Student: The target is a bacterial DUF4286 domain-containing protein: MATVLFMVKASIPKEKEEAFNRWYDEVHVPMFLQFNGAVSARRYKAILGEDKYQYLAMYELKDEATFQKLMDSDHFKALKADYDAKFGSVSERARVAYVQVFP

The starting nanobody, numbered sequentially, is: QLQLVETGGGLVKPGGSLRLSCVVSGFTVSDYVMAWVRQAPGKELEWVSSILSSTGFTYYEDSVKGRFTISTDNAKNTLYLQMSSLKPEDTAVYYCARATATPRGAAYWGQGTQVTVSS

Computed backbone of the complex, before any changes:
């Protein structure tokens, strides 16, 4: 069954970076993974090129229907609200999603 | 250092109620995703409910929605699970846990408390 990768790129000022990463790893990712059908989460730091966004959160959902349920859910609203309350004034995000086409 | 201690289990008849408690030391429960997980004899762990109390976020497994309520008392640094309309299939050891970056994974666990629902 084809999975979905949901990707959230984020910027963060240097002085907030340590607290942002600690919160993201210990609170935000675990909160995301409470959603039924979330398969995995990984975070990455940019290592090549100049990019407004230094960090990428990569979430795998089991299928496209599950991804659509997530987008329409109170769960996702709560995830966004928590992020906004903690870091919304200093962090910008870009969201994209891809459906698996291979294998 | 970090410690989670569950209490409140016991033997109860079908339709009955229990309140589980988990006293936490070493970290502030309201800052983390806290969960109740259970394991019935011979079964895999089942994620029952989760809370991030600082945000009002809660999650319930479908089989317990409307019957169980997760909550915290942040002044006592304590997590609760109020269970009602208990069924024999709710029989399990219940663990208090702090969720981690793995689906249905936890970084810290308590010792568990036994809940038995039987006629």
């Amino acid at each position: 069954m084809a999975t979905v990768l949901f990707m959230v790129k984020a910027s963060i000022p240097k002085e907030k970076e340590e607290a942002f990463n600690r919160w993201y790893d210990e609170v935000h990712v675990p909160m995301f993974l409470q959603f039924n059908g979330a398969v995995s989460a990984r975070r990455y730091k940019a290592i090549l090129g100049e990019d407004k966004y230094q960090y990428l959160a990569m979430y795998e959902l089991k299928d496209e229907a599950t991804f659509q349920k997530l987008m329409d859910s109170d769960h996702f609203k709560a995830l966004k609200a928590d992020y906004d309350a903690k870091f919304g004034s200093v962090s910008e995000r870009a969201r994209v999603a891809y459906v698996q086409v291979f294998p | 250092q970090l410690q989670l201690v569950e209490t409140g289990g016991g033997l109860v008849k079908p339709g009955g109620s229990l309140r589980l408690s988990c006293v936490v030391s070493g970290f502030t429960v309201s800052d983390y995703v806290m969960a109740w997980v259970r394991q019935a004899p011979g079964k895999e762990l089942e994620w029952v409910s989760s809370i991030l109390s600082s945000t009002g976020f809660t999650y319930y497994e479908d089989s317990v929605k409307g019957r169980f309520t997760i909550s915290t008392d942040n002044a006592k640094n304590t997590l609760y699970l109020q269970m009602s309309s208990l069924k024999p299939e709710d029989t399990a050891v219940y663990y208090c846990a702090r969720a981690t970056a793995t689906p249905r994974g936890a970084a810290y666990w308590g010792q568990g408390t036994q809940v038995t629902v039987s006629s």

All structures and outcomes here come from prediction, not from measurement.

What happens with histidine in place of binder Thr55, arginine in place of Ala101 and valine in place of Thr102?

Tutor: Thr55 rests against target Asp82, while Ala101 and Thr102 only graze the area around target Leu33. The mutant ranks lower. His55 hydrogen-bonds to target Asp82 and Arg101 meets target Asp25, but binder Tyr32 loses target Val27. No single mutation can be blamed, and the start remains the running best.

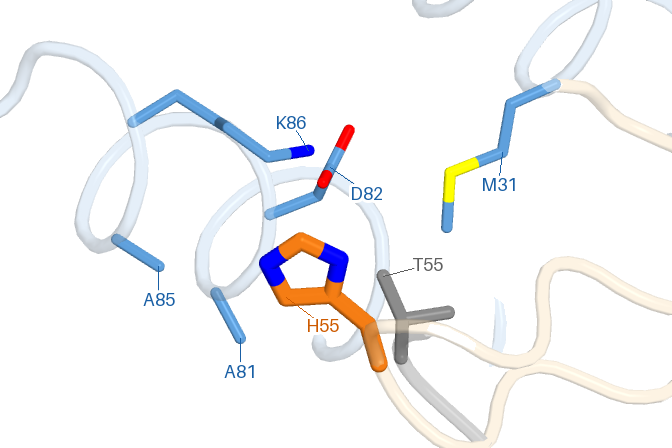
Histidine (orange) in place of Thr55 (gray), with target residues including Asp82 and Lys86 in blue. In every panel, a dashed line is a polar contact in that particular model; only those that persist from model to model count as bonds in the text.

Student: And methionine in place of binder Asp31, with tryptophan in place of Phe57?

Tutor: Asp31 skims target Val27, and Phe57, in CDR2, lies against target Met31, Gln34 and His75. This pair is predicted to improve binding and becomes the running best. Trp57 keeps those contacts and adds target Ala78, although binder Tyr32 loses target Val27. The larger ring plausibly covers this partly hydrophobic patch more fully.

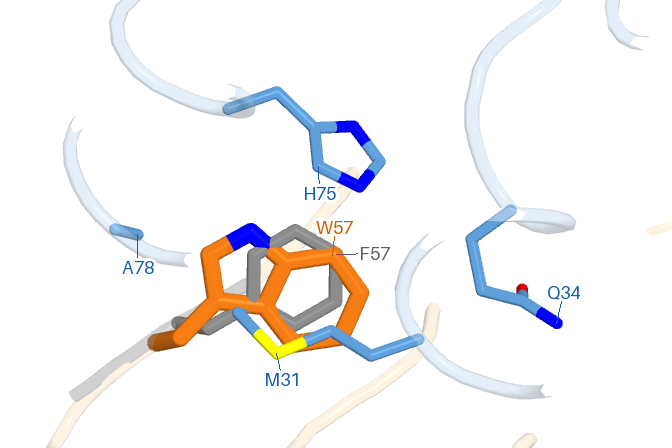
Tryptophan in place of Phe57, beside target Met31, Gln34, His75 and Ala78.

Student: What about tyrosine in place of binder Met31 and tryptophan in place of Ser54?

Tutor: The old residues brush target Val27 and Lys86, respectively. The mutant ranks lower, although Trp54 hydrogen-bonds to target Asp82 and leans on target Ala85 and Lys86. Tyr31 stays peripheral. The contacts don't explain the drop.

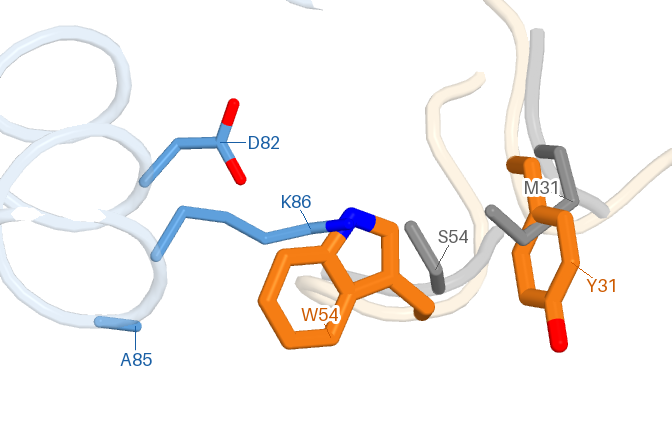
Tryptophan in place of Ser54 and tyrosine in place of binder Met31, with target Asp82, Ala85 and Lys86.

Student: Serine in place of binder Met31, and glutamate in place of Thr102?

Tutor: Both sit at the fringe, near target Val27 and Leu33, respectively. The ranking is essentially unchanged, so the running best stays. Binder Arg104 gains a hydrogen bond to the backbone of target Gln34, but neither new side chain makes much contact, which may be why they are tolerated.

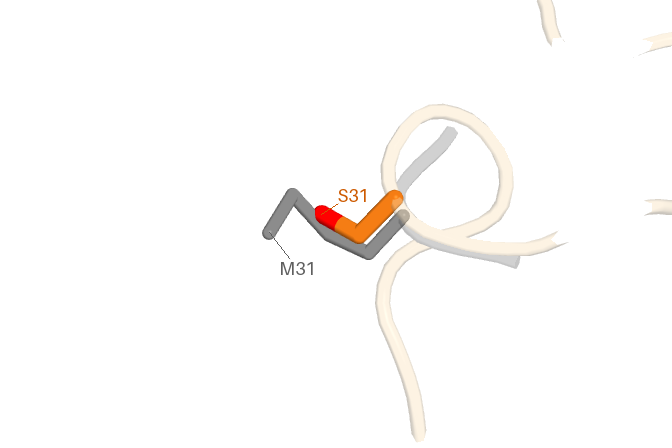
Serine in place of binder Met31, with no target residue close enough to draw.

Student: How about serine in place of binder Trp57 and valine in place of Thr100?

Tutor: Trp57 covers target Met31, Gln34, His75 and Ala78, whereas Thr100 hardly reaches target Pro30 and Leu33. These mutations are predicted to impair binding severely. Ser57 retains only glancing contact, and Val100 remains marginal. Losing the aromatic surface is the likelier cause.

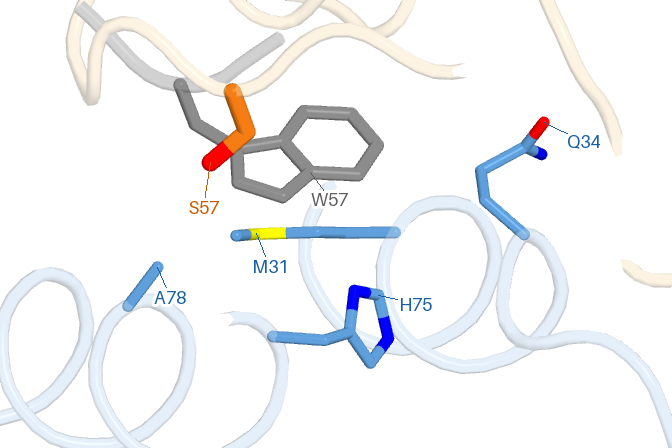
Serine in place of Trp57, facing target Met31, Gln34, His75 and Ala78.

Student: Threonine in place of binder Ser50, with tyrosine in place of Thr100?

Tutor: Ser50 sits against target Gln34 and hydrogen-bonds to it, while Thr100 is at the edge. This mutant ranks far lower. Thr50 keeps the bond and Tyr100 adds little, but target Gln34 loses its contact with binder Val33 and its hydrogen bond to binder Trp47. The extra methyl group may disturb a snug site.

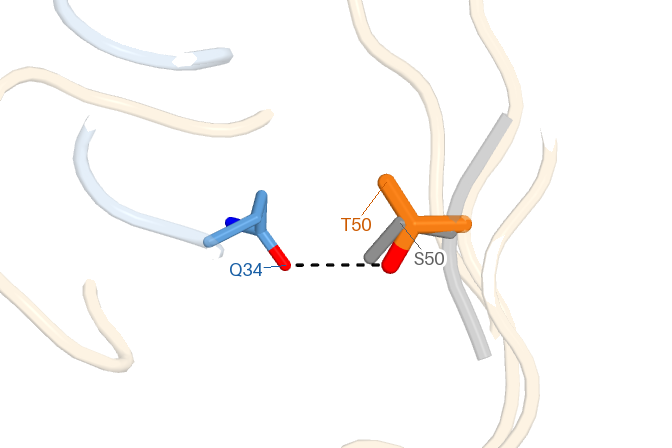
Threonine in place of Ser50, next to target Gln34.

Student: What of isoleucine in place of binder Met31 and aspartate in place of Ser50?

Tutor: The methionine grazes target Val27, and the serine bonds to target Gln34. Predicted binding is much impaired. Ile31 remains peripheral, Asp50 loses the hydrogen bond, and binder Val33 and Trp57 both lose target Gln34. A carboxylate is costly to shield from water and probably suits this site poorly.

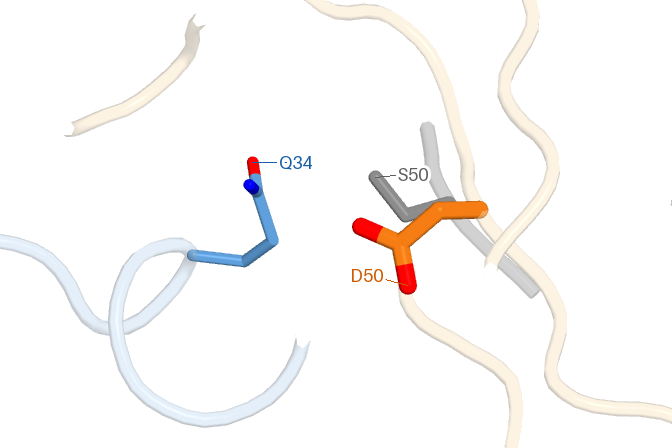
Aspartate in place of Ser50, next to target Gln34.

Student: Isoleucine in place of binder Tyr32, and glutamate in place of Ser50?

Tutor: In the running best, Tyr32 contacts target Glu26 and Ser50 holds target Gln34. The mutant ranks far lower. No reliable binding pose emerges, so trouble from a long, charged residue at position 50 is only a guess.

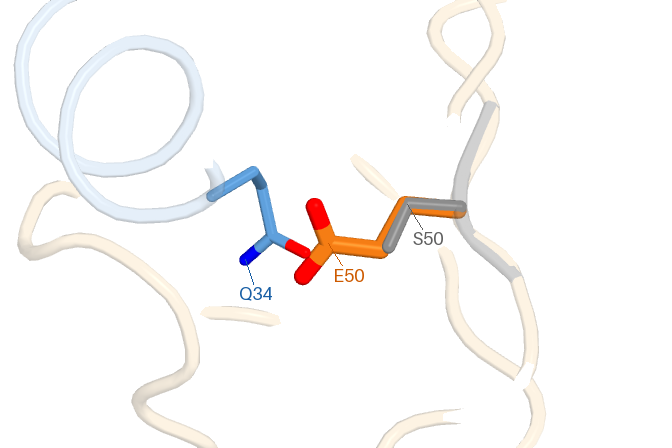
Glutamate in place of Ser50, laid onto the earlier pose beside target Gln34.

Student: And leucine in place of binder Thr102, with valine in place of Pro103?

Tutor: In CDR3, Thr102 skims target Leu33, while Pro103 rests on target Leu33 and Val39. The mutant ranks about level and is not kept. Both replacements reproduce the old contacts, suggesting that this hydrophobic patch accepts another compact nonpolar residue at 103.

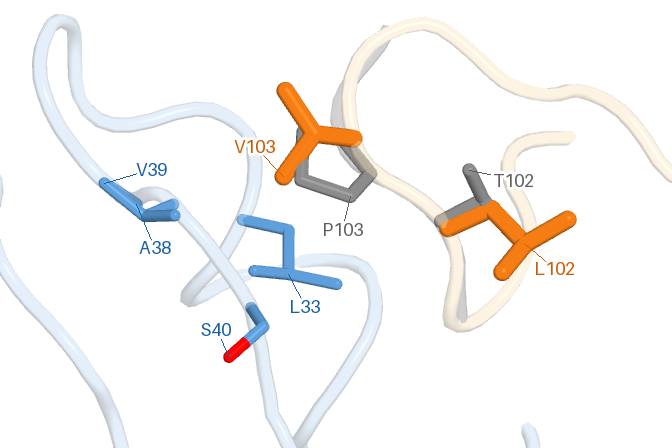
Valine in place of Pro103 and leucine in place of Thr102, near target Leu33 and Val39.

Student: Alanine in place of binder Thr55, and glutamate in place of Arg104?

Tutor: Thr55 touches target Asp82, and Arg104 hydrogen-bonds to target Asn36. The mutant ranks higher and becomes the running best. Ala55 still touches target Asp82, and binder Ser54 gains a hydrogen bond to target Lys86. However, Glu104 has no stable partner, binder Pro103 loses its packing, and binder Trp47 loses its hydrogen bond. Perhaps the smaller alanine lets CDR2 settle better, but neither mutation is tested alone.

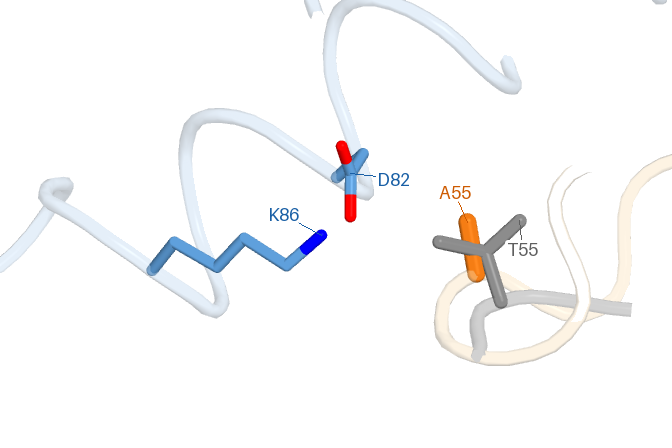
Alanine in place of Thr55, near target Asp82 and Lys86.

Student: What about methionine in place of binder Ser54 and alanine in place of Tyr59?

Tutor: Ser54 now bonds to target Lys86, while Tyr59 has no lasting target contact. The pair is predicted to impair binding greatly. The bond disappears, the pose shifts, and binder Val33 and Trp47 lose their packing against target Pro30 and Gln34, respectively. Methionine lacks serine's hydroxyl, and Tyr59 may support the binder's own structure.

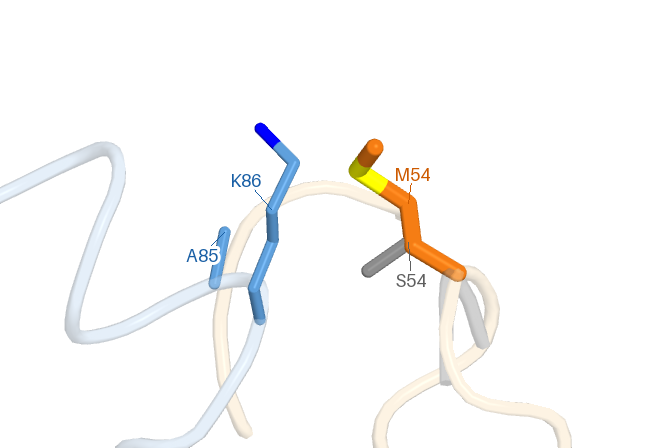
Methionine in place of Ser54, near target Ala85 and Lys86, with the old binder laid onto the new pose.

Student: Isoleucine in place of binder Leu52, with phenylalanine in place of Tyr59?

Tutor: Leu52 lies against target Val27, and Tyr59 has no steady target partner. The mutant ranks far lower, with no dependable pose. Altered branching or the missing hydroxyl could matter, but their effects cannot be separated.

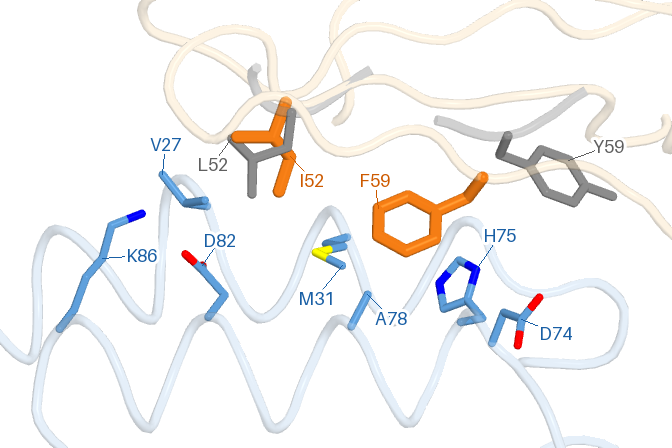
Isoleucine in place of Leu52 and phenylalanine in place of Tyr59, with target residues including Val27 and Met31.

Student: Glycine in place of binder Ser50, arginine in place of Ala55 and phenylalanine in place of Tyr59?

Tutor: Ser50 bonds to target Gln34, Ala55 meets target Asp82, and Tyr59 makes no consistent contact. Predicted binding falls sharply, and the pose is uncertain. Glycine removes a hydrogen-bonding group and arginine adds bulk, though any of the three mutations could contribute.

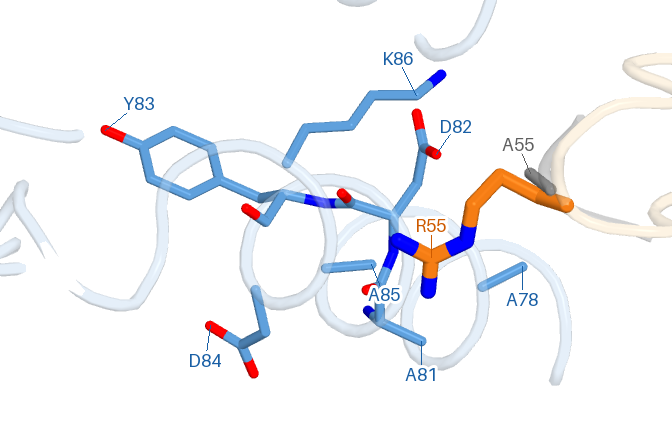
Arginine in place of Ala55, laid onto the earlier pose near target Asp82 and Lys86.

Student: How about serine in place of binder Met31 and phenylalanine in place of Trp57?

Tutor: The methionine brushes target Val27 and Lys86, while Trp57 spans target Met31, Gln34, His75 and Ala78. This mutant ranks lower. Phe57 no longer reaches target Ala78. Since Ser31 appears in an earlier neutral mutant, the smaller ring is the likelier cause.

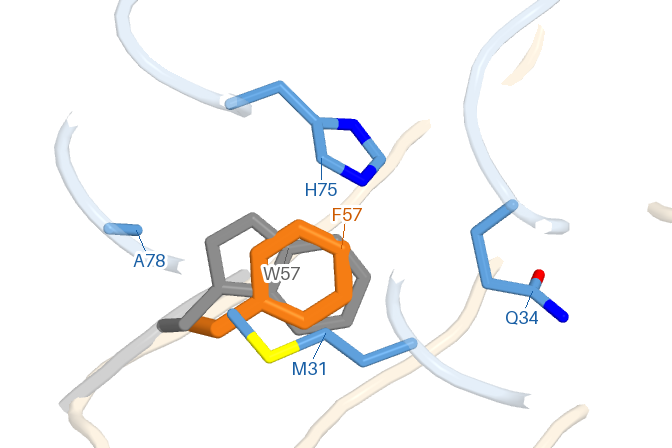
Phenylalanine in place of Trp57, beside target Met31, Gln34, His75 and Ala78.

Student: Valine in place of binder Tyr59, tyrosine in place of Ala99 and tryptophan in place of Ala101?

Tutor: Tyr59 lacks steady contact, Ala99 grazes target Glu26, Pro30 and Gln34, and Ala101 rests on target Val29. Together, the mutations are predicted to impair binding. Trp101 meets target Leu33, while Tyr99 presses on target Gln34 and Val59 skims it. Binder Val33 and Trp47 lose their packing on that glutamine, although Trp47 regains its hydrogen bond. The added bulk may displace useful contacts.

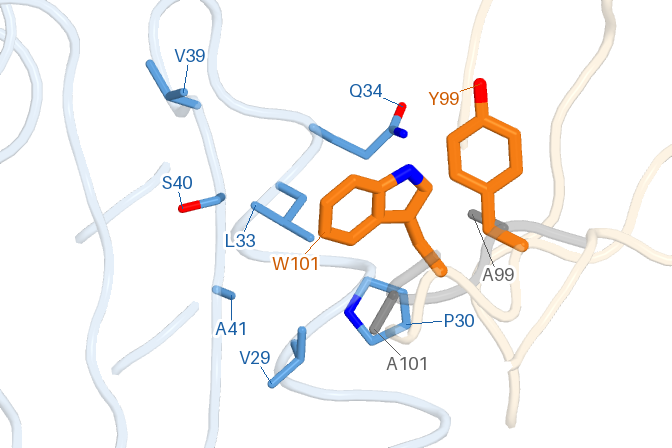
Tryptophan in place of Ala101 and tyrosine in place of Ala99, near target Val29, Leu33 and Gln34.

Student: Serine in place of binder Met31, glycine in place of Thr100 and arginine in place of Glu104?

Tutor: The methionine skims target Val27 and Lys86, Thr100 grazes target Pro30, and Glu104 has no stable partner. The mutant ranks higher and becomes the running best. The new residues touch the target only lightly, but binder Pro103 again rests on target Leu33 and Val39. Glycine's flexibility or the restored arginine may help seat CDR3.

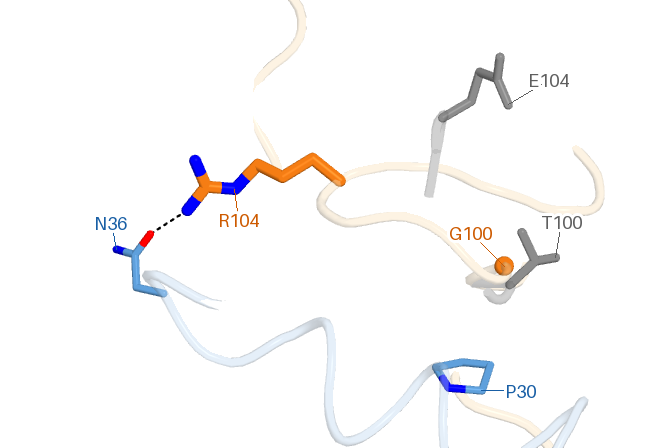
Glycine in place of Thr100 and arginine in place of Glu104, near target Pro30 and Asn36.

Student: Which design is best overall?

Tutor: That one, which ranks far above the start and has a confidently predicted interface. It carries Ser31, Ala55, Trp57 and Gly100: QLQLVETGGGLVKPGGSLRLSCVVSGFTVSSYVMAWVRQAPGKELEWVSSILSSAGWTYYEDSVKGRFTISTDNAKNTLYLQMSSLKPEDTAVYYCARAGATPRGAAYWGQGTQVTVSS

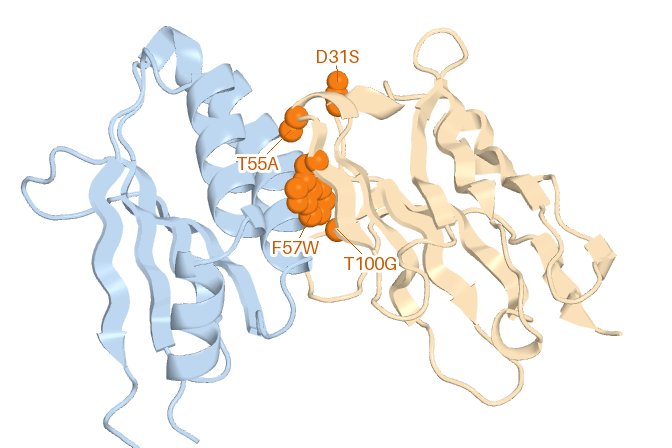
The final complex, with the target pale blue, the binder pale orange and side chains that differ from the start as orange spheres.

Student: What does this target want from a binder?

Tutor: The predictions favor surrounding target Gln34 with binder Val33, Trp47, a small hydrogen-bonding serine at 50 and a large aromatic ring at 57 that also reaches target Ala78. Nearby, they favor binder Tyr32 and Leu52 on target Val27, Ser54 bonding to target Lys86, a small residue at 55 against target Asp82, and a compact nonpolar residue at 103 on target Leu33 and Val39.

Binder positions 31 and 102 appear tolerant. The predictions disfavor replacing Ser50 or Tyr59, shrinking Trp57, or adding bulk at 54, 55 and 99 to 101, although each of these lessons rests on mutations made in combination.